# Side-chain replacements in a nanobody designed against a LexA family protein

The target is a bacterial LexA family protein: MAFGGCVRKMCWPDAYPAATYLVRIRGDSLRDLGILDGDIAVVDRSIEARQGQVVVAVVRGEFTAKVLMFEGGIPVLRAANADYPDIRLQPEEDLEVFGVVTSIVCRGLVAA

The starting nanobody, numbered sequentially rather than by an antibody scheme, is: EVQLVESGGGLVQAGGSLRLSCVASGIFTNNTILAWYRQPPGNERDWVATIFGSYLEYADSVKGRFTVSRDNAKNTLYLQMNSLEPEDTATYYCWDISRSIWGQGTLVTVSS

In silico complex, binder last:
Amino acid sequence: MAFGGCVRKMCWPDAYPAATYLVRIRGDSLRDLGILDGDIAVVDRSIEARQGQVVVAVVRGEFTAKVLMFEGGIPVLRAANADYPDIRLQPEEDLEVFGVVTSIVCRGLVAA
Amino acid sequence: EVQLVESGGGLVQAGGSLRLSCVASGIFTNNTILAWYRQPPGNERDWVATIFGSYLEYADSVKGRFTVSRDNAKNTLYLQMNSLEPEDTATYYCWDISRSIWGQGTLVTVSS
Repeated sequence: MAFGGCVRKMCWPDAYPAATYLVRIRGDSLRDLGILDGDIAVVDRSIEARQGQVVVAVVRGEFTAKVLMFEGGIPVLRAANADYPDIRLQPEEDLEVFGVVTSIVCRGLVAA
Repeated sequence: EVQLVESGGGLVQAGGSLRLSCVASGIFTNNTILAWYRQPPGNERDWVATIFGSYLEYADSVKGRFTVSRDNAKNTLYLQMNSLEPEDTATYYCWDISRSIWGQGTLVTVSS
């Protein structure tokens, strides 16, 4: 499981969209992007996800953070770590893109 | 239960146009991944097009002739088919990849 911990929405009245969440990164599947276990990802649900971005997605009932790619019109979730295989969706499998990771806070602390 | 209902199929002469609709009982957002597939008589189903936010991808056989679009306010996915050829004869299915839901299909017959 590449993703665990709590999801907490962070809103700043002046500067921050209501659709922004802080999530704790678990595991090292995004290591080659400098995203490490315990880092805090800032996830924006208001912006349109695009191919090549790091997204938080729900697949097979589990939250995961991966690079969103498409092959032949079918989504592929790709780790930034050669030790992890691509997550390739079969036509009968579902995928929800929860939001786009816009920044990483490297202190590794999420207020629970 | 979420359902998808296709409509707009029928008999059309080569060179003609049709617009297919796929209405969902659930909500589409820009992060809902939607696709059209088709199954020609006696053949396997083929991917036609995928739409995900601003991402649009088409099979080579339909590029320039077909346009996928959606209206999230009406929970409707569209396929505009222009310059139809007899090879486009098929049952057309919409697919909500995000929810793993298929429609019942609508038959398009293109006569030469």

All structures and effects described here come from computation, and none is measured experimentally.

## 1. S98M

The S98M replacement in CDR3 is predicted to bind worse than its parent, the starting design. Binder S98 hydrogen-bonds to the backbone of target L95 through both its main chain and its hydroxyl. Methionine is longer and cannot donate the side-chain bond, which may explain why the mutant has no reliable modelled pose.

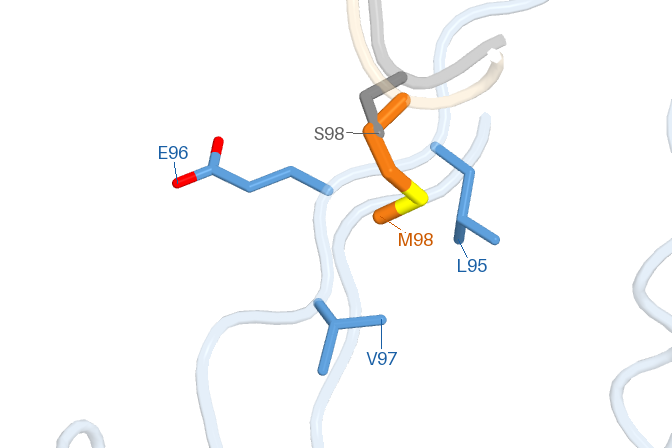
S98M beside target L95, E96 and V97, with the old side chain in gray, the new one in orange and target residues in blue. In every panel, a dashed line is a polar contact in that particular model; the description keeps to bonds found in a majority of the models.

## 2. Y55W and I97P

Combining Y55W in CDR2 with I97P in CDR3 worsens predicted binding. In the parent, Y55 rests against target F70, while I97 touches target P75 and forms a main-chain hydrogen bond with target L95. Tryptophan adds bulk, and proline removes an amide hydrogen and constrains the loop. Either could be responsible, and the mutant's placement is too uncertain to tell.

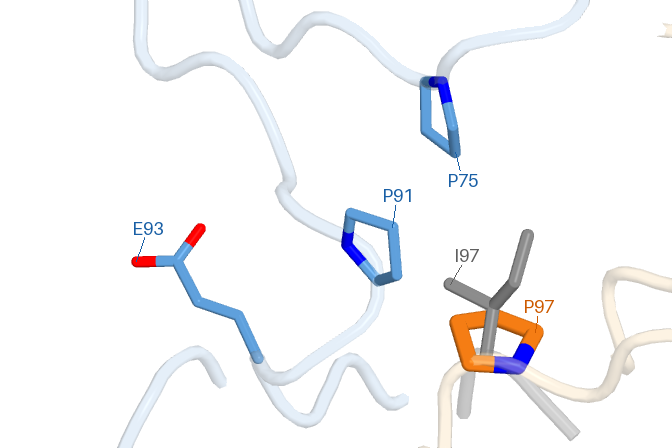
I97P with target P75, P91 and E93.

## 3. T50H and W95V

With T50H in CDR2 and W95V in CDR3, the nanobody is predicted to bind worse. Binder T50 sits against target G73 and hydrogen-bonds to its backbone, and binder W95 lies on target P91. Histidine may be too large for so close an approach, while valine offers little surface to the proline. No dependable complex emerges, and the two effects cannot be separated.

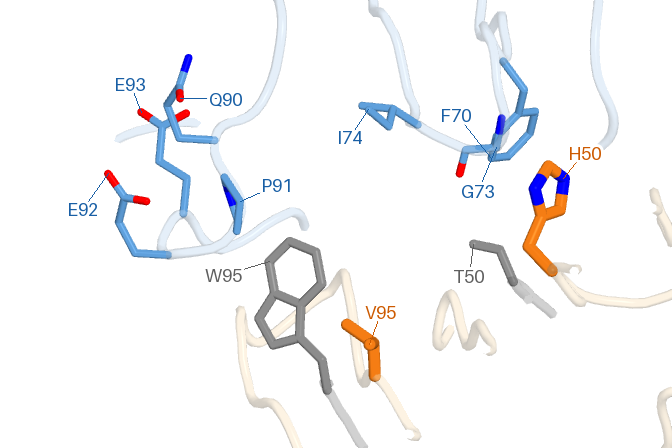
T50H and W95V with target F70, G73, P91 and nearby residues.

## 4. S54K

S54K, in CDR2, is expected to bind worse than the parent. Binder S54 holds target E48 with two hydrogen bonds, one from the main chain and one from the side chain. Lysine complements the glutamate's charge, yet the mutant finds no convincing pose. A short hydroxyl probably suits this geometry better than a long, flexible amine.

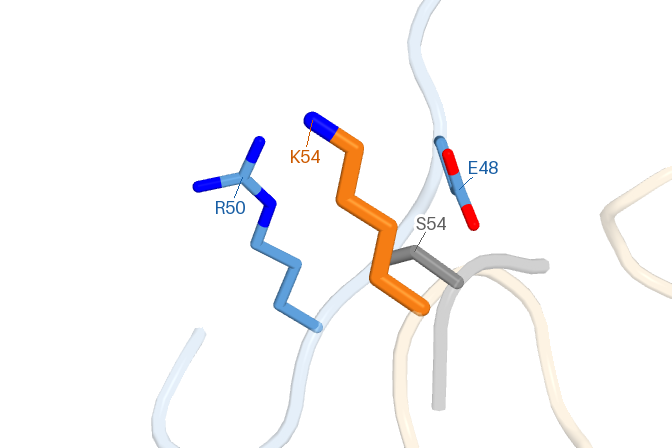
S54K with target E48 and R50.

## 5. T50S

The conservative replacement T50S is also predicted to bind worse. Serine retains the hydroxyl that binder T50 presents to the backbone of target G73, but the binding mode becomes uncertain. Threonine's methyl group may therefore contribute, either by filling space against the target or by orienting the hydroxyl.

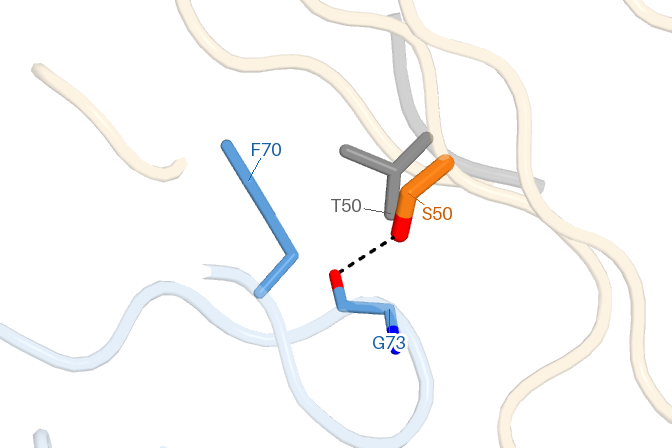
T50S with target F70 and G73.

## 6. F52L

Making F52L in CDR2 gives a mutant predicted to bind worse. Binder F52 covers a hydrophobic patch formed by target A49, L68, F70 and V97. Leucine is nonpolar too, but probably lacks the reach and flat face to span all four residues, and the model no longer places the nanobody with confidence.

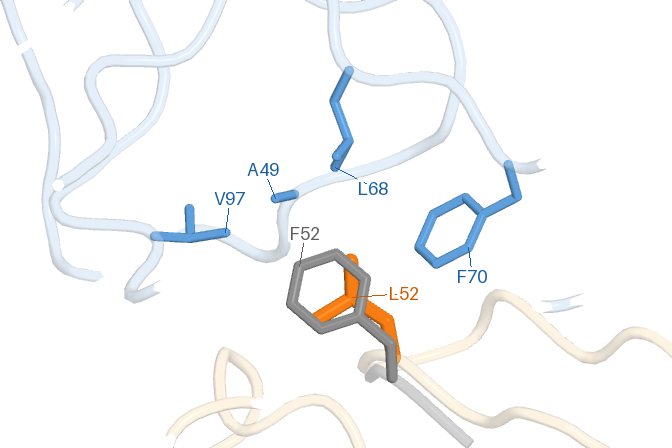
F52L with target A49, L68, F70 and V97.

## 7. S98Q

For S98Q, predicted binding is worse than the parent's, and the pose is unresolved. Glutamine can donate a hydrogen bond, but its amide lies farther from the main chain than serine's hydroxyl. Polarity alone thus seems insufficient where the binder runs so close to the backbone of target L95.

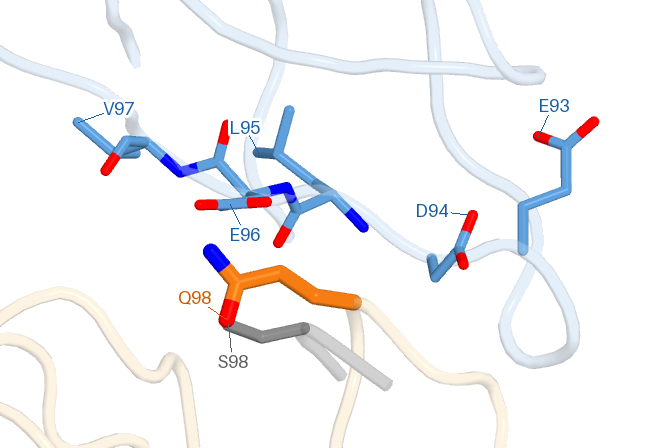
S98Q laid onto the parent's pose, with target E93 through V97.

## 8. Y55V and S100R

A mutant carrying Y55V in CDR2 and S100R in CDR3 is predicted to bind worse. Valine removes the ring that meets target F70. Binder S100 hydrogen-bonds to the backbone of target E92 and lies against target E93 and D94, an acidic loop that might be expected to welcome arginine. Without a trustworthy pose or single mutants, neither replacement can be blamed individually.

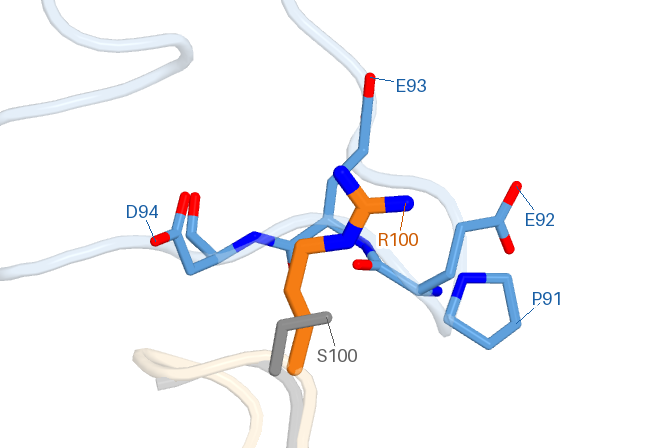
S100R laid onto the parent's pose, with target P91, E92, E93 and D94.

## 9. S54D

Introducing S54D leads to worse predicted binding. Aspartate puts a carboxylate where the binder's serine hydrogen-bonds to target E48, so repulsion plausibly contributes to the loss of a defined pose. Since lysine also fares worse, the preference appears to concern serine's size and hydroxyl as well as charge.

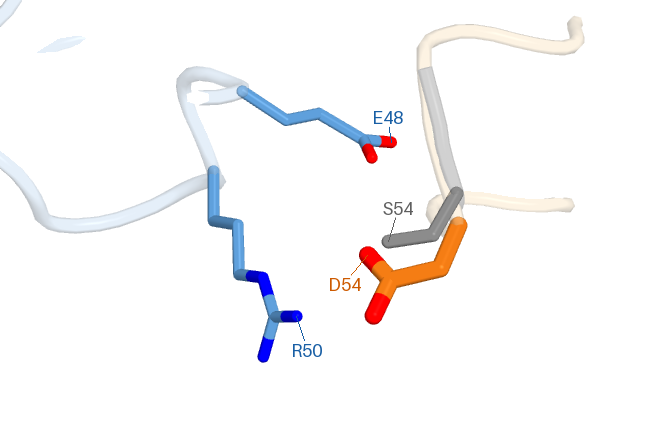
S54D with target E48 and R50.

## 10. W95H

W95H is predicted to bind better, and this mutant becomes the parent. Binder W95 rests on target P91, whereas the smaller, more polar H95 makes no persistent contact with the target in this design. The contacts therefore do not explain the gain, although a less bulky ring might let CDR3 settle more easily.

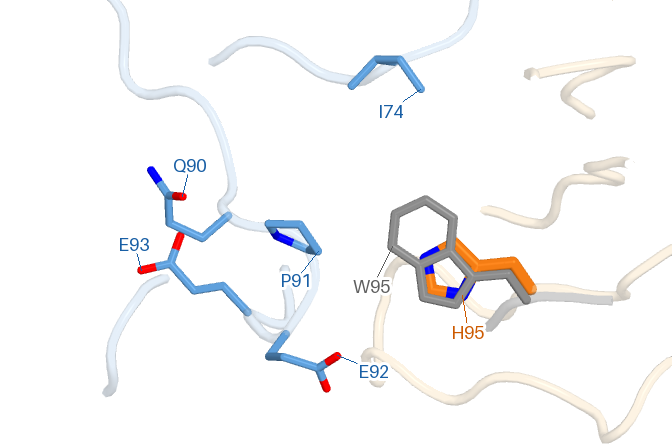
W95H with target I74 and Q90 through E93.

## 11. F52Y and S100N

Adding F52Y and S100N to the new parent yields a mutant predicted to bind far worse. Tyrosine brings a hydroxyl to the nonpolar target patch that binder F52 covers. Asparagine displaces the serine that hydrogen-bonds to the backbone of target E92 and now touches target E92 and D94. Burying the tyrosine hydroxyl could be costly, but the complex is poorly defined and either replacement may contribute.

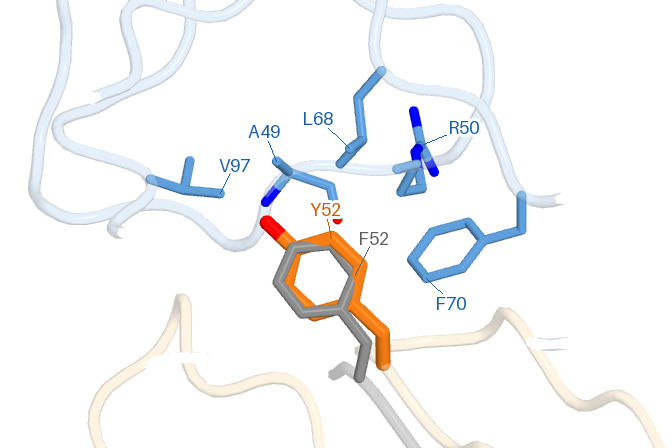
F52Y with target A49, R50, L68, F70 and V97.

## 12. S98A

With S98A alone, the parent's predicted binding becomes far worse, and no credible pose remains. Alanine is small, so crowding is an unlikely cause. It lacks only serine's hydroxyl, which points to the side-chain hydrogen bond with the backbone of target L95 as an important anchor.

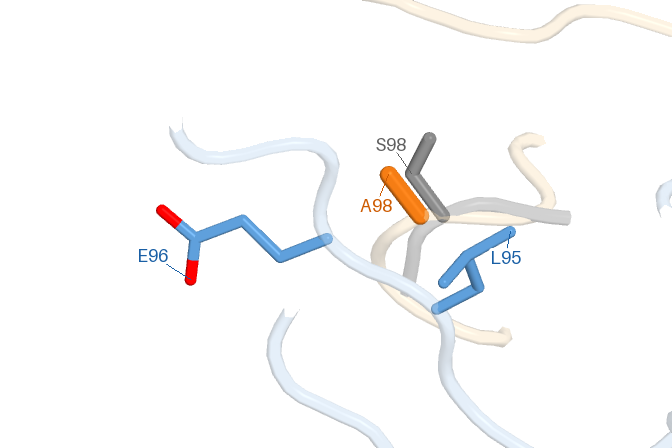
S98A with target L95 and E96.

## 13. S54L

The S54L mutant is expected to bind worse, and its position on the target is uncertain. Leucine sets a nonpolar group beside the carboxylate of target E48 and cannot reproduce serine's side-chain hydrogen bond. Basic, acidic and hydrophobic replacements all fall short here, consistent with a need for a small donor.

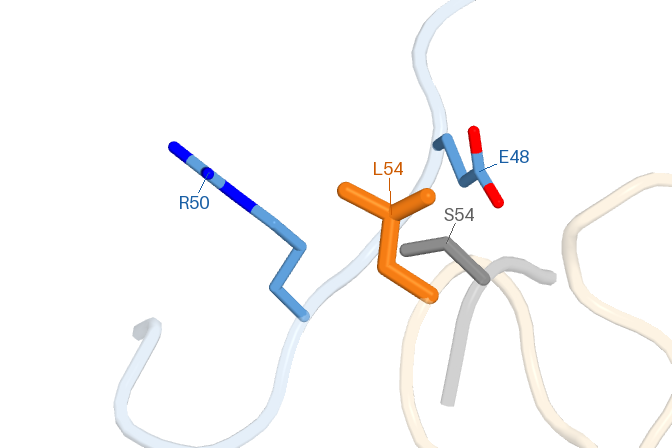
S54L with target E48 and R50.

## 14. S98V

S98V is predicted to bind far worse than the parent. Valine is compact and branched but has no polar group to offer the backbone of target L95, and the mutant lacks a settled pose. As with alanine, the missing hydroxyl is the likeliest explanation.

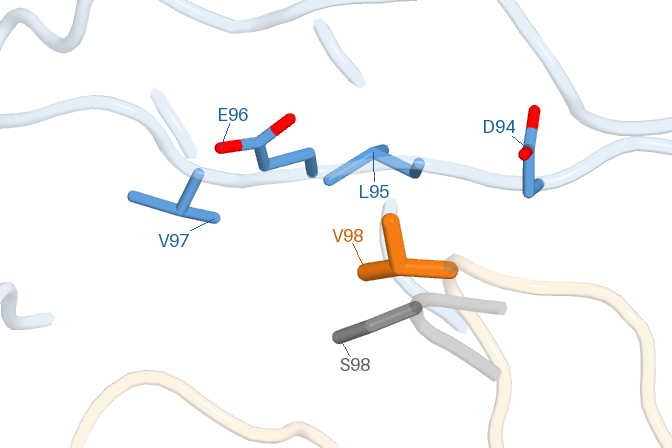
S98V laid onto the parent's pose, with target D94 through V97.

## 15. I97Q

Making I97Q in CDR3 produces far better predicted binding, and the replacement is carried forward with W95H. In the parent, I97 only touches target P75. Glutamine keeps that contact, hydrogen-bonds to the backbone of target Q90 and E93, and forms a main-chain bond with target L95. Its amide probably satisfies backbone groups in the target loop that isoleucine cannot.

The rest of the interface adjusts as well. Binder I33 gains contact with target L95, binder Y55 hydrogen-bonds to the backbone of target G73, and binder E57 comes against that same glycine. Binder S98 loses its main-chain bond to target L95 but retains the bond from its hydroxyl.

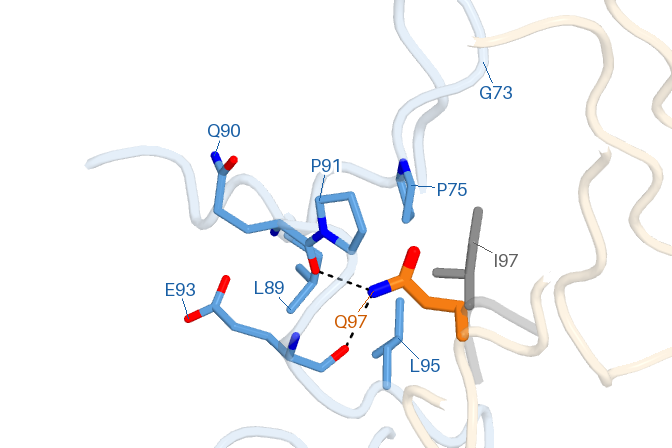
I97Q with target P75, Q90, E93, L95 and nearby residues.

## 16. F52D

F52D makes the computed binding far worse than that of the new parent. Aspartate removes the aromatic ring from target A49, L68, F70 and V97 and puts a charge in its place. This nonpolar patch probably cannot compensate for stripping water from a carboxylate, and the model reaches no firm binding mode.

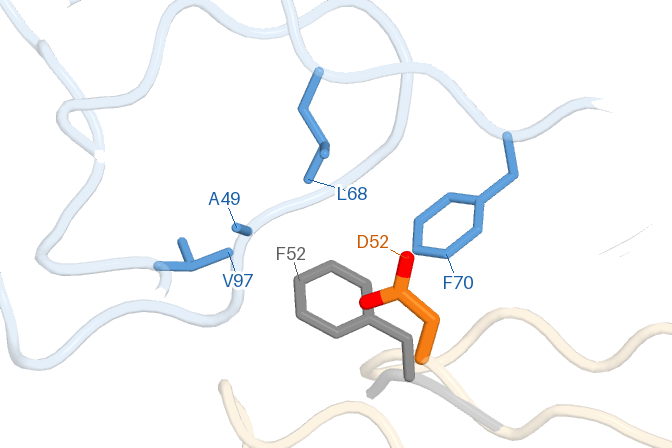
F52D laid onto the parent's pose, with target A49, L68, F70 and V97.

## 17. I33L and F52L

Together, I33L in CDR1 and F52L are predicted to bind far worse. Binder L33 preserves isoleucine's contacts with target F70, P75 and L95, but binder L52 reaches only target F70, giving up A49, L68 and V97. Binder T50 no longer nestles against target G73, and binder Y55 loses its hydrogen bond there, while binder N30 gains a contact with target E48.

The shrunken contact area and the earlier result for F52L alone suggest that position 52 accounts for much of the decline. A contribution from I33L cannot be excluded.

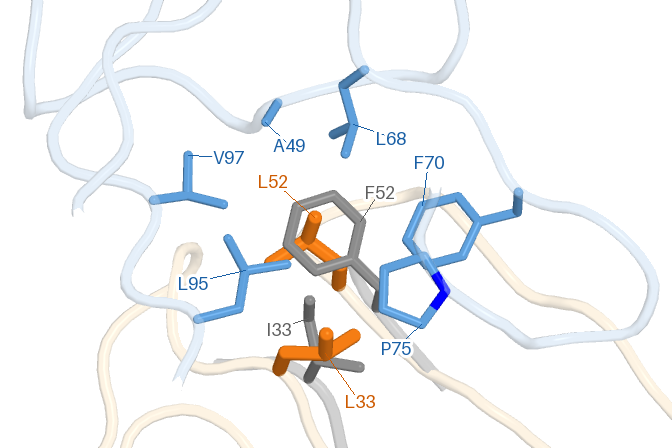
I33L and F52L with target A49, L68, F70, P75, L95 and V97.

## 18. S98T and S100A

The CDR3 pair S98T and S100A is predicted to bind better, and both replacements are kept. Binder T98 maintains the hydroxyl bond to the backbone of target L95, restores the main-chain bond, and adds close contact with target L95 and E96. Threonine resembles valine in shape, so their contrasting outcomes, though on different parents, again suggest that the hydroxyl matters.

Binder A100 gives up the hydrogen bond that serine makes to target D94 in this parent, but lies against target E92, E93 and D94. Neither replacement is tested alone, so the gain belongs to the pair.

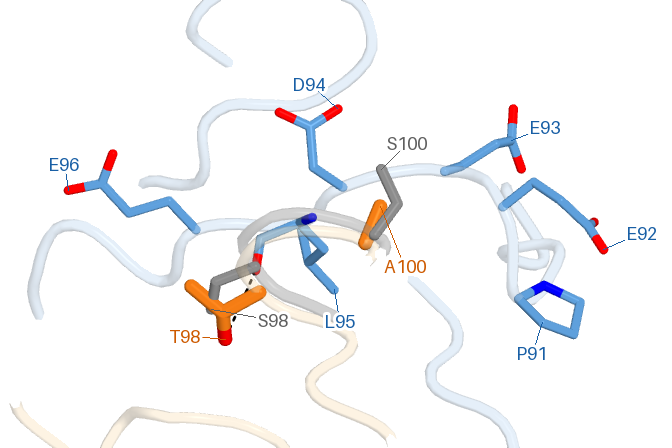
S98T and S100A with target P91 through E96.

## What the target favors

The best design carries W95H, I97Q, S98T and S100A. It has a confidently modelled interface and is predicted to bind far better than the starting nanobody.

Its sequence is: EVQLVESGGGLVQAGGSLRLSCVASGIFTNNTILAWYRQPPGNERDWVATIFGSYLEYADSVKGRFTVSRDNAKNTLYLQMNSLEPEDTATYYCHDQTRAIWGQGTLVTVSS

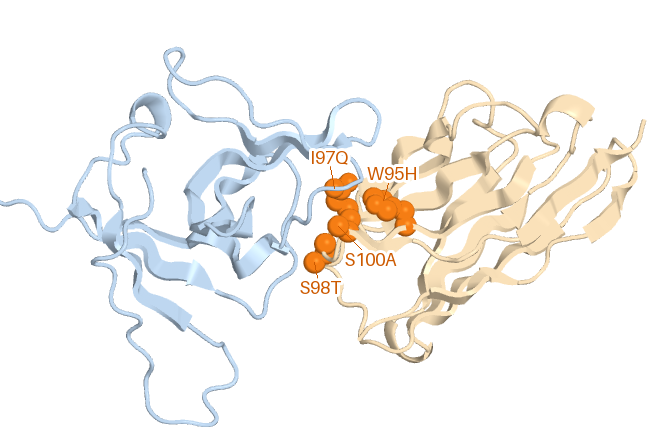
The final complex, with the target in pale blue, the binder in pale orange and the side chains that differ from the start as orange spheres.

The predictions favor leaving CDR2 intact. Binder position 52 is best served by phenylalanine across target A49, L68, F70 and V97, with binder I33 and Y55 also meeting F70. Beside this nonpolar core, they favor threonine at binder position 50 against target G73 and serine at binder position 54 for target E48.

In CDR3, the predictions reward hydrogen bonds to the target's backbone between Q90 and L95. Glutamine at binder position 97 gives the largest gain, and position 98 prefers a short side chain with a hydroxyl. Histidine is favored over tryptophan at binder position 95, and in the final model it touches target P91 and hydrogen-bonds to its backbone. Alanine is accommodated at binder position 100, at least alongside T98.

The predictions argue against a smaller or charged residue at binder position 52, against trimming the threonine at 50, and against removing the hydroxyl at 54 or 98. Although this target surface is acidic, neither mutant that adds a positive charge improves on its parent. Close fit and well-placed hydrogen bonds appear to matter more.